Designing a minibinder against a family 25 glycosyl hydrolase

The target, a family 25 glycosyl hydrolase from Anaerostipes: MHRRKGIDVSYADGRIDWRRVREDRIEFAMVRAGFGDGNIDQEFERNARECNRERIPLGIYWFSYAYTREMARREAKQCVEIIRRYRVEYPVAFDFEEDSIDYAREHGVTITKDLATDFTREFCDEIRRSGYRPMFYTNLSDLEDYFDIRRLREYELWLAKYQHVLGVDDVDMWQYSDSGRVRGIRGEVDMDYSFKDYEKRNPTDRHSLCPETRREEE

The starting binder, 92 residues long: MISSEEIEAMSDAQARRILDRLREALRRSRDPQIRRIARILDEAAEGVPDSEIKAAFLRGLDRAREDGLDSSRNSRRTFRYAVRRARELDRD

This is the structural model for those sequences.
């Protein structure tokens, strides 16, 4: 099975030397664009630009503080506005987890499976409508408690499970460690495998029509 | 994450400096969950003399963990970075 090795990062990983990351055989990166109501990750612009410059395929995640369906939709629109200047080939992921649920509770909203699933759909449908590949991030217990997978099968699944073996079917991206070491990053970093080649790097279908117009921004 | 052994090994002055830098960094966050952790640490440090600051630091961490610091990936990653940054600034 051919799988691609990646990382996922935010400003919390400090200032990253992306050339050294590429030299350490990292094949993609999921970079946090922001969180909540339009807050841009303070390292996002640099991280996205450097990924593009070093030709590390770039994906995005957004940490949600939505407690209404409209808020989830707005988060997706803000995410798209922030990322459109960059080459984004990997999915754009919705990250809704314990802090998201706690925030909703503080605002008088009890998160149910139906509600969290609705937020995921609102975000992911807007991502897809904007021309990006939608994904959601979760773990096994949250998947059982807060996500109705039958309503989410059309989106990519990013699953956190820190084991040597995944042991779960139908996972598109696996976060397998939160304690990786990668040249160019000080300290521990989240490590991922992608089980898909997100087609922009496989030219068989995309390059058959206009070879002379395939100029990449370099 | 900073351990109890690491905090106990600090001088009182160093512990005060590290805790104050950590609180300041977390307060500046626009992230609601991070601001809640900052508030927990602020409450733990309020009115505490330097001779008791290590104990206050440890109590603040225990309260933050009870509030979800270790179980939330967002909070854990952000807190770990803030601690590392506070220690780097103390050495400079």
């Amino acid at each position: 099975m051919h799988r691609r090795k990646g990382i996922d990062v935010s400003y919390a990983d400090g200032r990253i030397d992306w050339r050294r990351v590429r030299e350490d055989r990292i094949e993609f990166a999921m970079v946090r664009a922001g969180f909540g109501d339009g807050n841009i990750d303070q390292e996002f612009e640099r991280n996205a630009r450097e990924c593009n410059r070093e030709r590390i395929p770039l994906g995005i995640y957004w940490f949600s503080y939505a407690y209404t369906r409209e808020m989830a939709r707005r988060e997706a629109k803000q995410c798209v506005e922030i990322i459109r200047r960059y080459r984004v080939e990997y999915p754009v992921a919705f990250d809704f987890e314990e802090d998201s649920i706690d925030y909703a509770r503080e605002h008088g909203v009890t998160i149910t499976k139906d509600l969290a699933t609705d937020f995921t759909r609102e975000f992911c449908d807007e991502i897809r409508r904007s021309g990006y590949r939608p994904m959601f991030y979760t773990n096994l217990s949250d998947l059982e408690d807060y996500f109705d997978i039958r309503r989410l099968r059309e989106y990519e699944l990013w699953l956190a499970k820190y084991q040597h073996v995944l042991g779960v079917d139908d996972v598109d991206m696996w976060q397998y460690s939160d304690s990786g070491r990668v040249r160019g990053i000080r300290g521990e970093v989240d490590m991922d495998y992608s089980f898909k080649d997100y087609e922009k790097r496989n030219p068989t279908d995309r390059h058959s029509l206009c070879p002379e117009t395939r100029r990449e921004e370099e | 994450m900073i351990s109890s052994e690491e905090i106990e090994a600090m001088s009182d002055a160093q512990a005060r400096r590290i805790l104050d830098r950590l609180r300041e960094a977390l307060r500046r966050s626009r992230d609601p969950q991070i601001r809640r952790i900052a508030r927990i640490l602020d409450e733990a440090a309020e009115g505490v003399p330097d001779s008791e600051i290590k104990a206050a630091f440890l109590r603040g961490l225990d309260r933050a963990r009870e509030d979800g610091l270790d179980s939330s990936r967002n909070s854990r990653r952000t807190f770990r970075y803030a601690v590392r940054r506070a220690r780097e600034l103390d050495r400079d």

The site on the target mixes acids (Asp8, Asp13, Asp99, Glu106, Glu188, Asp190) with aromatic rings (Tyr11, Phe35, Tyr61, Phe63, Tyr65, Tyr103, Tyr137). The binder meets it with helices 3 and 5 and the loops leading into them. Every structure and binding outcome here is a computed prediction, not a measurement.

Each mutant is built on the baseline, the best design so far, and its edits are kept only if it is predicted to bind better.

1. Problem: In the loop before helix 3, binder Arg30 rests on target Phe35 and Asn39, while binder Asp31 touches Phe35 and hydrogen-bonds to target Tyr65. Would arginine 30 to glutamate, with aspartate 31 to asparagine, be predicted to mature affinity? Solution: No, predicted affinity erodes. The mutant has no reliable placement, so its contacts are unknown. Asparagine may accept the hydrogen bond less well than aspartate, but either edit could be responsible.

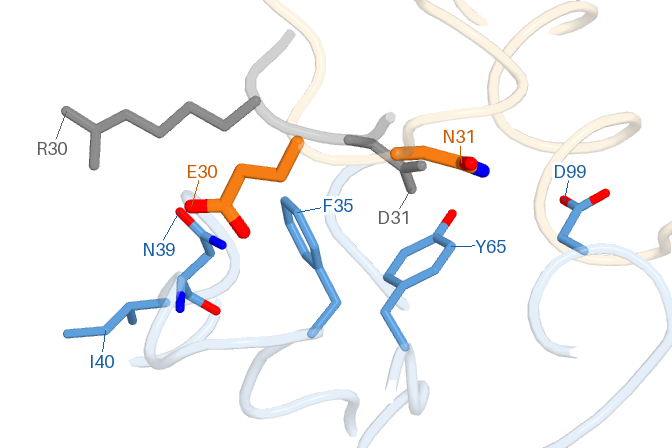
Arginine 30 to glutamate and aspartate 31 to asparagine, overlaid on the baseline pose near target Phe35, Asn39 and Tyr65, with old side chains gray, new ones orange and target residues blue. These views use one predicted model apiece and draw its polar contacts as dashes; the description keeps to bonds found in a majority of the models.

2. Problem: On helix 5, binder Ser75 hydrogen-bonds to target Asp99. Binder Arg77 forms salt bridges with target Asp8, Asp13 and Asp190 and a hydrogen bond with Tyr61. Rate serine 75 to glutamine with arginine 77 to serine: helps, hurts, or neutral? Solution: The pair hurts predicted binding badly, and no convincing complex forms. Taking a positive charge out of an acidic cluster is a plausible cause, though the longer glutamine may contribute.

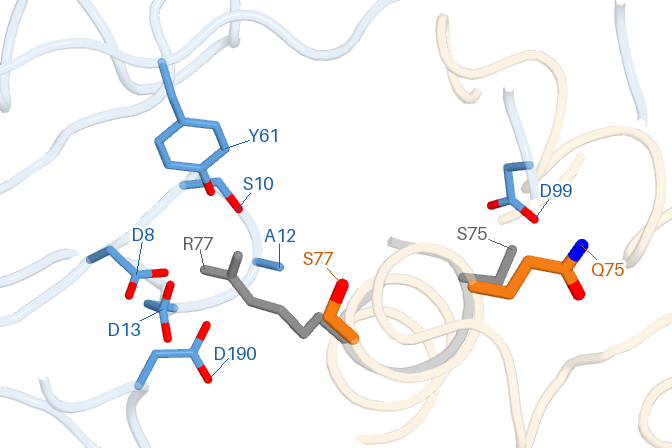
Serine 75 to glutamine and arginine 77 to serine, overlaid on the baseline pose near target Asp8, Asp13, Asp99 and Asp190.

3. Problem: Binder Pro32, at the start of helix 3, lies against target Tyr65 and Tyr103. Is the proline 32 to valine mutant predicted to bind more strongly? Solution: No, it is predicted to bind far more weakly, with an uncertain position on the target. Proline sits well against aromatic rings and suits the first turn of a helix, so greasiness alone probably cannot replace it.

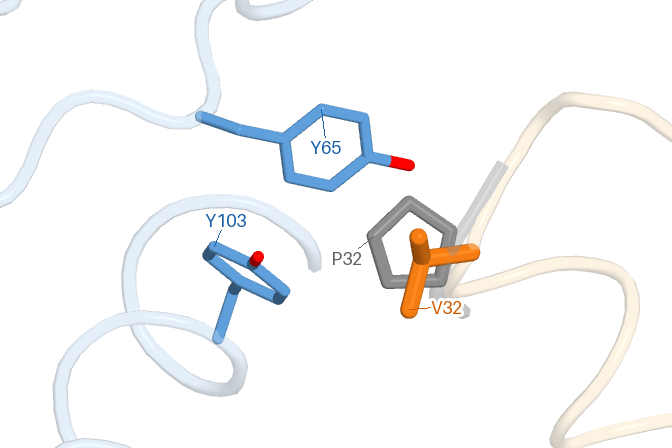
Proline 32 to valine, beside target Tyr65 and Tyr103.

4. Problem: Binder Ser72, in the loop before helix 5, hydrogen-bonds to target Asp99. Binder Arg84, on that helix, hydrogen-bonds to the backbone of target Arg186. If you tried serine 72 to glutamine with arginine 84 to glycine, what would you anticipate? Solution: A decline in predicted binding, without a trustworthy pose. Glycine has no side chain to reach the target and tends to loosen helices, while glutamine may overshoot Asp99. The effects cannot be separated.

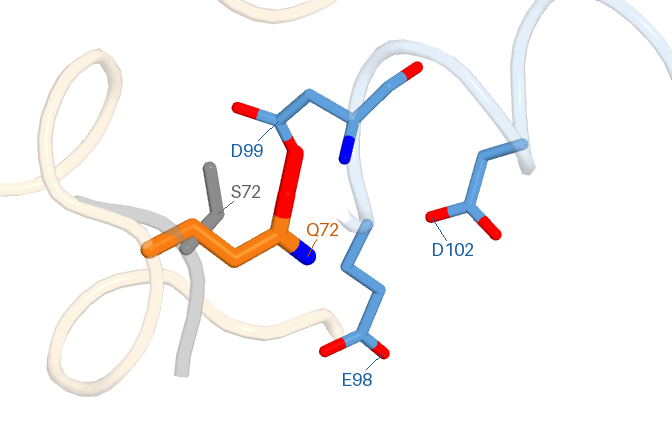
Serine 72 to glutamine, beside target Glu98, Asp99 and Asp102.

5. Problem: Binder Arg30 touches target Phe35 and Asn39, and binder Tyr81, on helix 5, covers target Tyr11, Ala12 and Gly14. Would arginine 30 to isoleucine with tyrosine 81 to isoleucine bind better or worse than the baseline? Solution: Far worse, by prediction, and the binder finds no settled position. Branched isoleucine may be a poor substitute for a flat ring on this target loop, or an awkward fit at position 30.

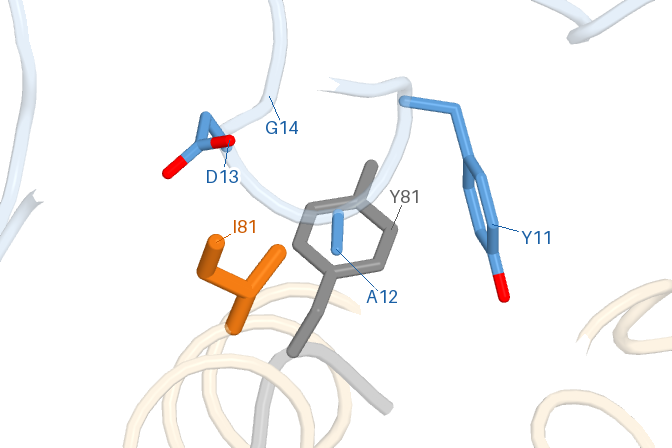
Tyrosine 81 to isoleucine, beside target Tyr11, Ala12 and Gly14.

6. Problem: On helix 5, binder Arg73 hydrogen-bonds to target Tyr137 and pairs with target Asp190, while binder Glu88 pairs with target Arg186. What is the expected outcome of arginine 73 to leucine with glutamate 88 to tyrosine? Solution: Greatly diminished binding is expected. No dependable structure of the complex emerges. Both edits remove a charge that has an opposite partner, and either loss could explain the result.

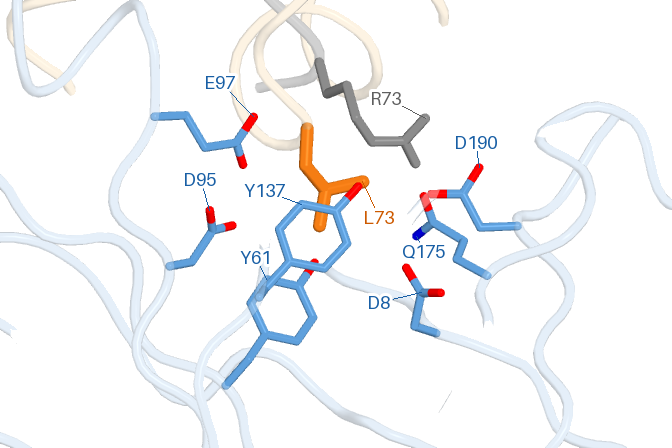
Arginine 73 to leucine, beside target Glu97, Tyr137 and Asp190.

7. Problem: Binder Gln33, on helix 3, touches target Asp99. Binder Asn74, on helix 5, hydrogen-bonds to target Arg32, Tyr65 and Asp99 and leans on Phe63. Would glutamine 33 to glutamate with asparagine 74 to isoleucine count as affinity-maturing? Solution: No, predicted affinity erodes sharply, and the docking is unreliable. Glutamate may repel Asp99, and isoleucine's side chain cannot hydrogen-bond, so both edits are suspects.

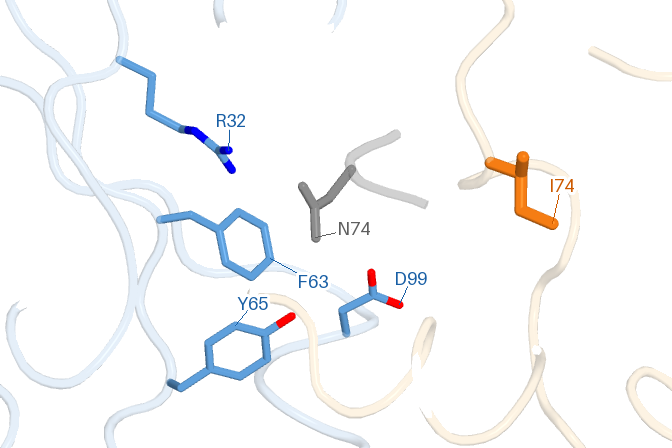
Asparagine 74 to isoleucine, overlaid on the baseline pose near target Arg32, Phe63, Tyr65 and Asp99.

8. Problem: Binder Arg76, on helix 5, forms a salt bridge with target Asp178, and binder Tyr81 covers target Tyr11, Ala12 and Gly14. Rate arginine 76 to glutamine with tyrosine 81 to tryptophan: helps, hurts, or neutral? Solution: Together they hurt predicted binding and leave the pose in doubt. Tryptophan keeps a flat face but may be too large, while glutamine gives up the charge pairing.

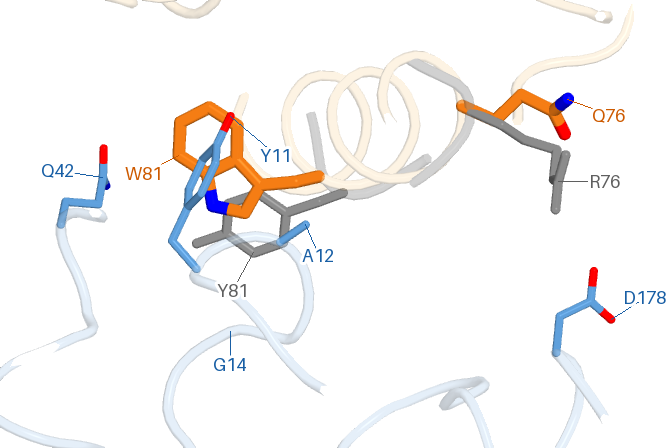
Arginine 76 to glutamine and tyrosine 81 to tryptophan, with target Tyr11, Ala12, Gly14 and Asp178.

9. Problem: Binder Arg30 lies against target Phe35 and Asn39. Is the arginine 30 to tyrosine mutant predicted to bind more strongly? Solution: No, it appears much weaker in the prediction, with no credible pose. Although neighboring rings can stack, a stiff, bulky side chain may be hard to accommodate in this binder loop.

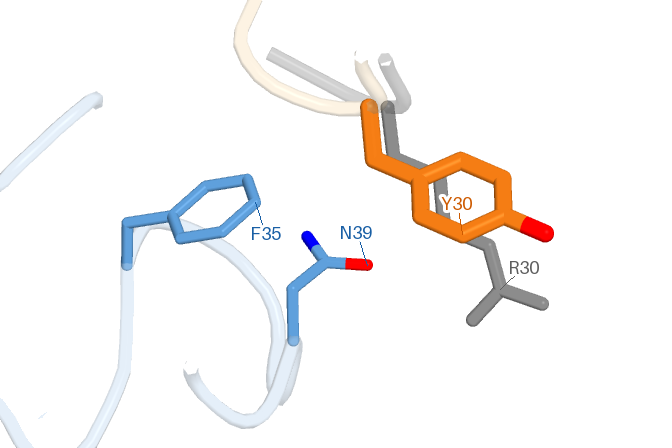
Arginine 30 to tyrosine, beside target Phe35 and Asn39.

10. Problem: Binder Ser75 hydrogen-bonds to target Asp99 from near the start of helix 5. If you tried serine 75 to proline, what would you anticipate? Solution: A steep decline in predicted binding, with no clear placement. Proline has neither a hydroxyl nor a backbone NH to offer Asp99, and it may distort the helix.

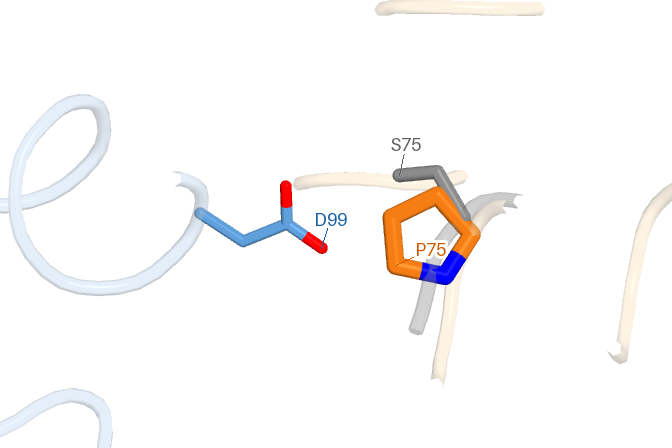
Serine 75 to proline, beside target Asp99.

11. Problem: The ring of binder Tyr81 rests on target Tyr11, Ala12 and Gly14. Would tyrosine 81 to arginine bind better or worse than the baseline? Solution: Much worse, according to the model, which cannot place it with confidence. Target Asp13 is close, but a flexible charged chain probably covers this loop poorly. The isoleucine and tryptophan mutants also fit a preference for tyrosine, though each carries another edit.

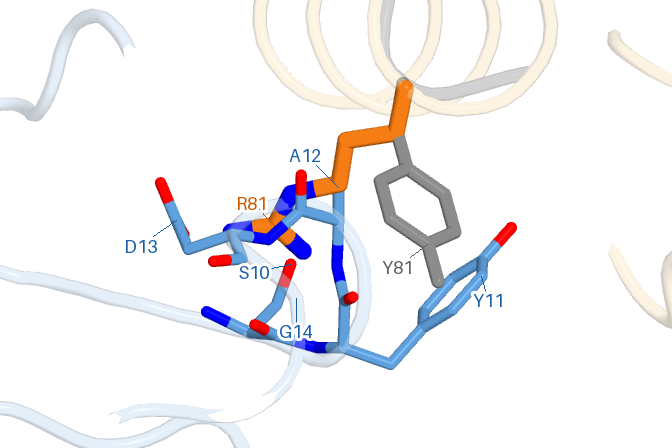
Tyrosine 81 to arginine, overlaid on the baseline pose near target Tyr11, Ala12, Asp13 and Gly14.

12. Problem: Binder Glu24, on helix 2, has no lasting contact with the target, while binder Arg30 touches target Phe35 and Asn39. What is the expected outcome of glutamate 24 to arginine with arginine 30 to alanine? Solution: Improved binding is expected, and this mutant becomes the baseline, carrying both edits forward. Ala30 still touches Phe35 but loses Asn39, and Arg24 makes no lasting contact either. The contacts do not explain the gain. Alanine may fit more easily than the larger replacements, or the charge reversal at 24 may suit an acidic site from a distance; neither edit is tested alone.

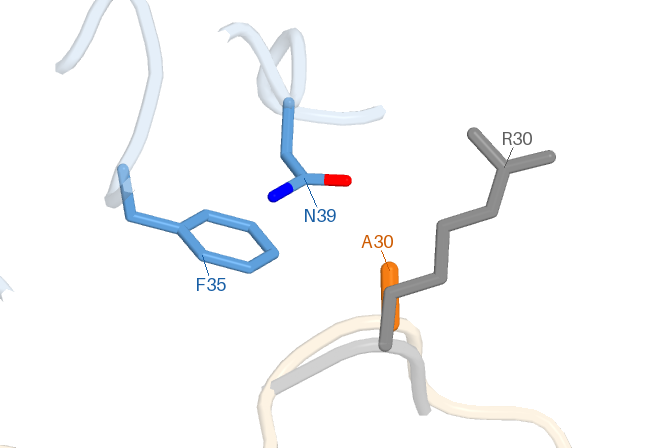
Arginine 30 to alanine, beside target Phe35 and Asn39.

13. Problem: Binder Glu88, near the end of helix 5, forms a salt bridge with target Arg186. Would glutamate 88 to arginine be predicted to mature affinity? Solution: No, predicted affinity erodes severely, and the pose becomes uncertain. The edit probably turns attraction into repulsion. The site is acidic overall, but the local partner here is positive.

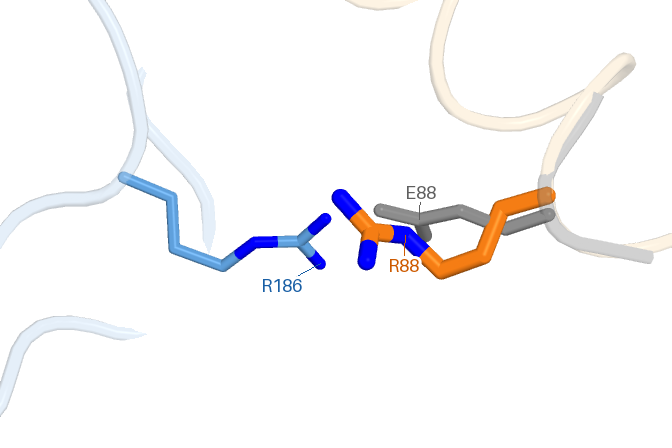
Glutamate 88 to arginine, overlaid on the baseline pose near target Arg186.

14. Problem: In the current baseline, binder Arg77 forms salt bridges with target Asp13 and Asp190. Rate arginine 77 to tyrosine: helps, hurts, or neutral? Solution: It hurts predicted binding greatly, and no reliable complex results. Tyrosine has bulk and a hydroxyl but, like the earlier serine, no positive charge, which suggests that these acids need a cation.

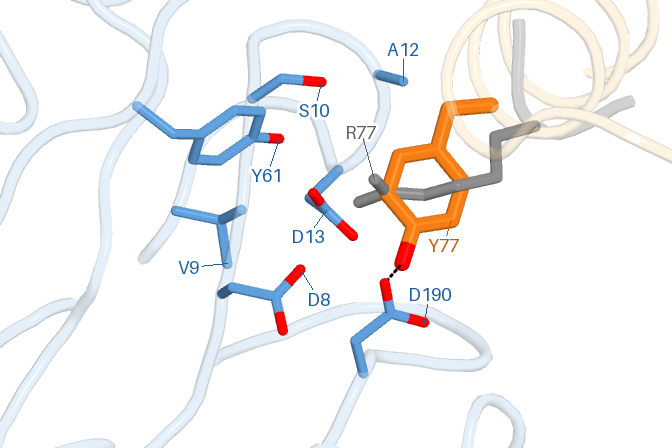
Arginine 77 to tyrosine, beside target Asp8, Asp13, Tyr61 and Asp190.

15. Problem: Binder Pro32 still sits against target Tyr65 and Tyr103. Is the proline 32 to tryptophan mutant predicted to bind more strongly? Solution: No, predicted binding is far weaker, and the binder's position is unresolved. With both modest valine and large tryptophan faring badly, proline's particular shape and backbone constraint seem to matter.

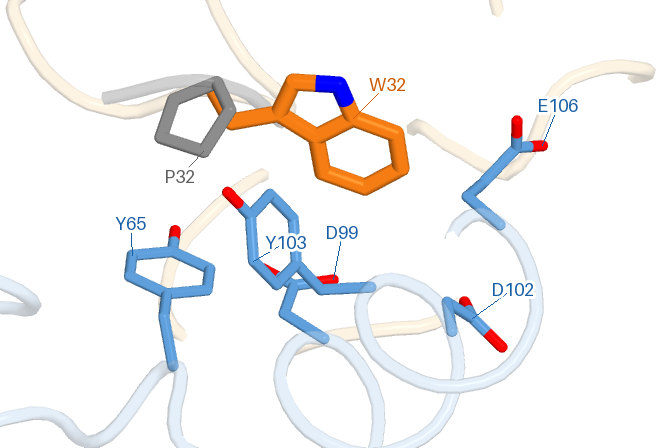
Proline 32 to tryptophan, beside target Tyr65 and Tyr103.

16. Problem: Binder Thr78, on helix 5, only grazes target Tyr11 and Ala12. If you tried threonine 78 to glutamine, what would you anticipate? Solution: A large improvement in predicted binding, and the edit is kept. Gln78 lies against Tyr11 and hydrogen-bonds to it, and the backbone of binder Ser75 gains a hydrogen bond to target Asp99. The longer side chain probably spans a gap that threonine cannot, and glutamine's greater liking for helices may help seat this segment.

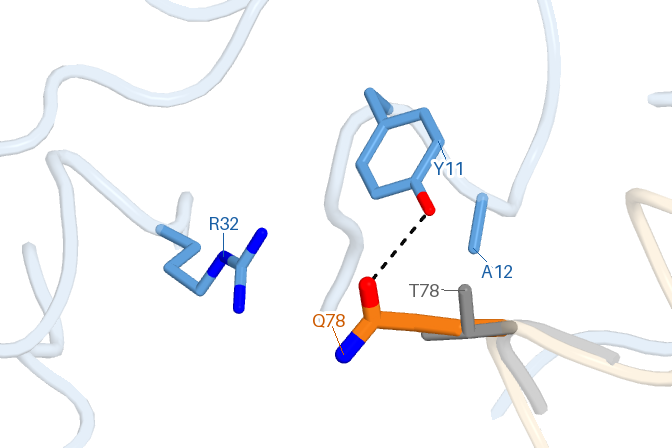
Threonine 78 to glutamine, beside target Tyr11, Ala12 and Arg32.

The best design combines glutamate 24 to arginine, arginine 30 to alanine and threonine 78 to glutamine. It has a confidently modelled interface and is predicted to bind far better than the start.

Its sequence: MISSEEIEAMSDAQARRILDRLRRALRRSADPQIRRIARILDEAAEGVPDSEIKAAFLRGLDRAREDGLDSSRNSRRQFRYAVRRARELDRD

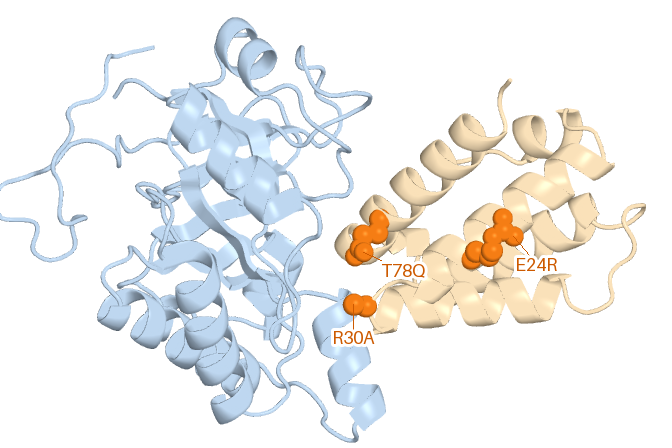
The whole final complex, with the target pale blue, the binder pale orange and the side chains that differ from the start as orange spheres.

The predictions favor a binder that matches charges locally. On helix 5, that means Arg77 facing target Asp190 and an acid at 88 facing target Arg186. Binder Arg73 and Arg84 look worth keeping, though they are edited only alongside other positions. Binder Arg36 and Arg80 pair with target Glu106 and Glu188 but are untested.

Around target Asp99, the predictions favor small hydrogen-bonding side chains: binder Ser72, Asn74 and Ser75, with only 75 tested alone. The target's aromatic surfaces appear to want close fits, with binder Pro32 against Tyr65 and Tyr103, binder Tyr81 over Tyr11, Ala12 and Gly14, and binder Gln78 reaching Tyr11. Beside target Phe35, binder Asp31 is retained and alanine suffices at 30, at least with Arg24 present.

The predictions argue against bulky rings at binder positions 30 and 32, proline at 75, an uncharged residue at 77, and arginine at 81 or 88. The largest predicted gain comes from lengthening a side chain that hardly reaches the target while leaving the established contacts in place.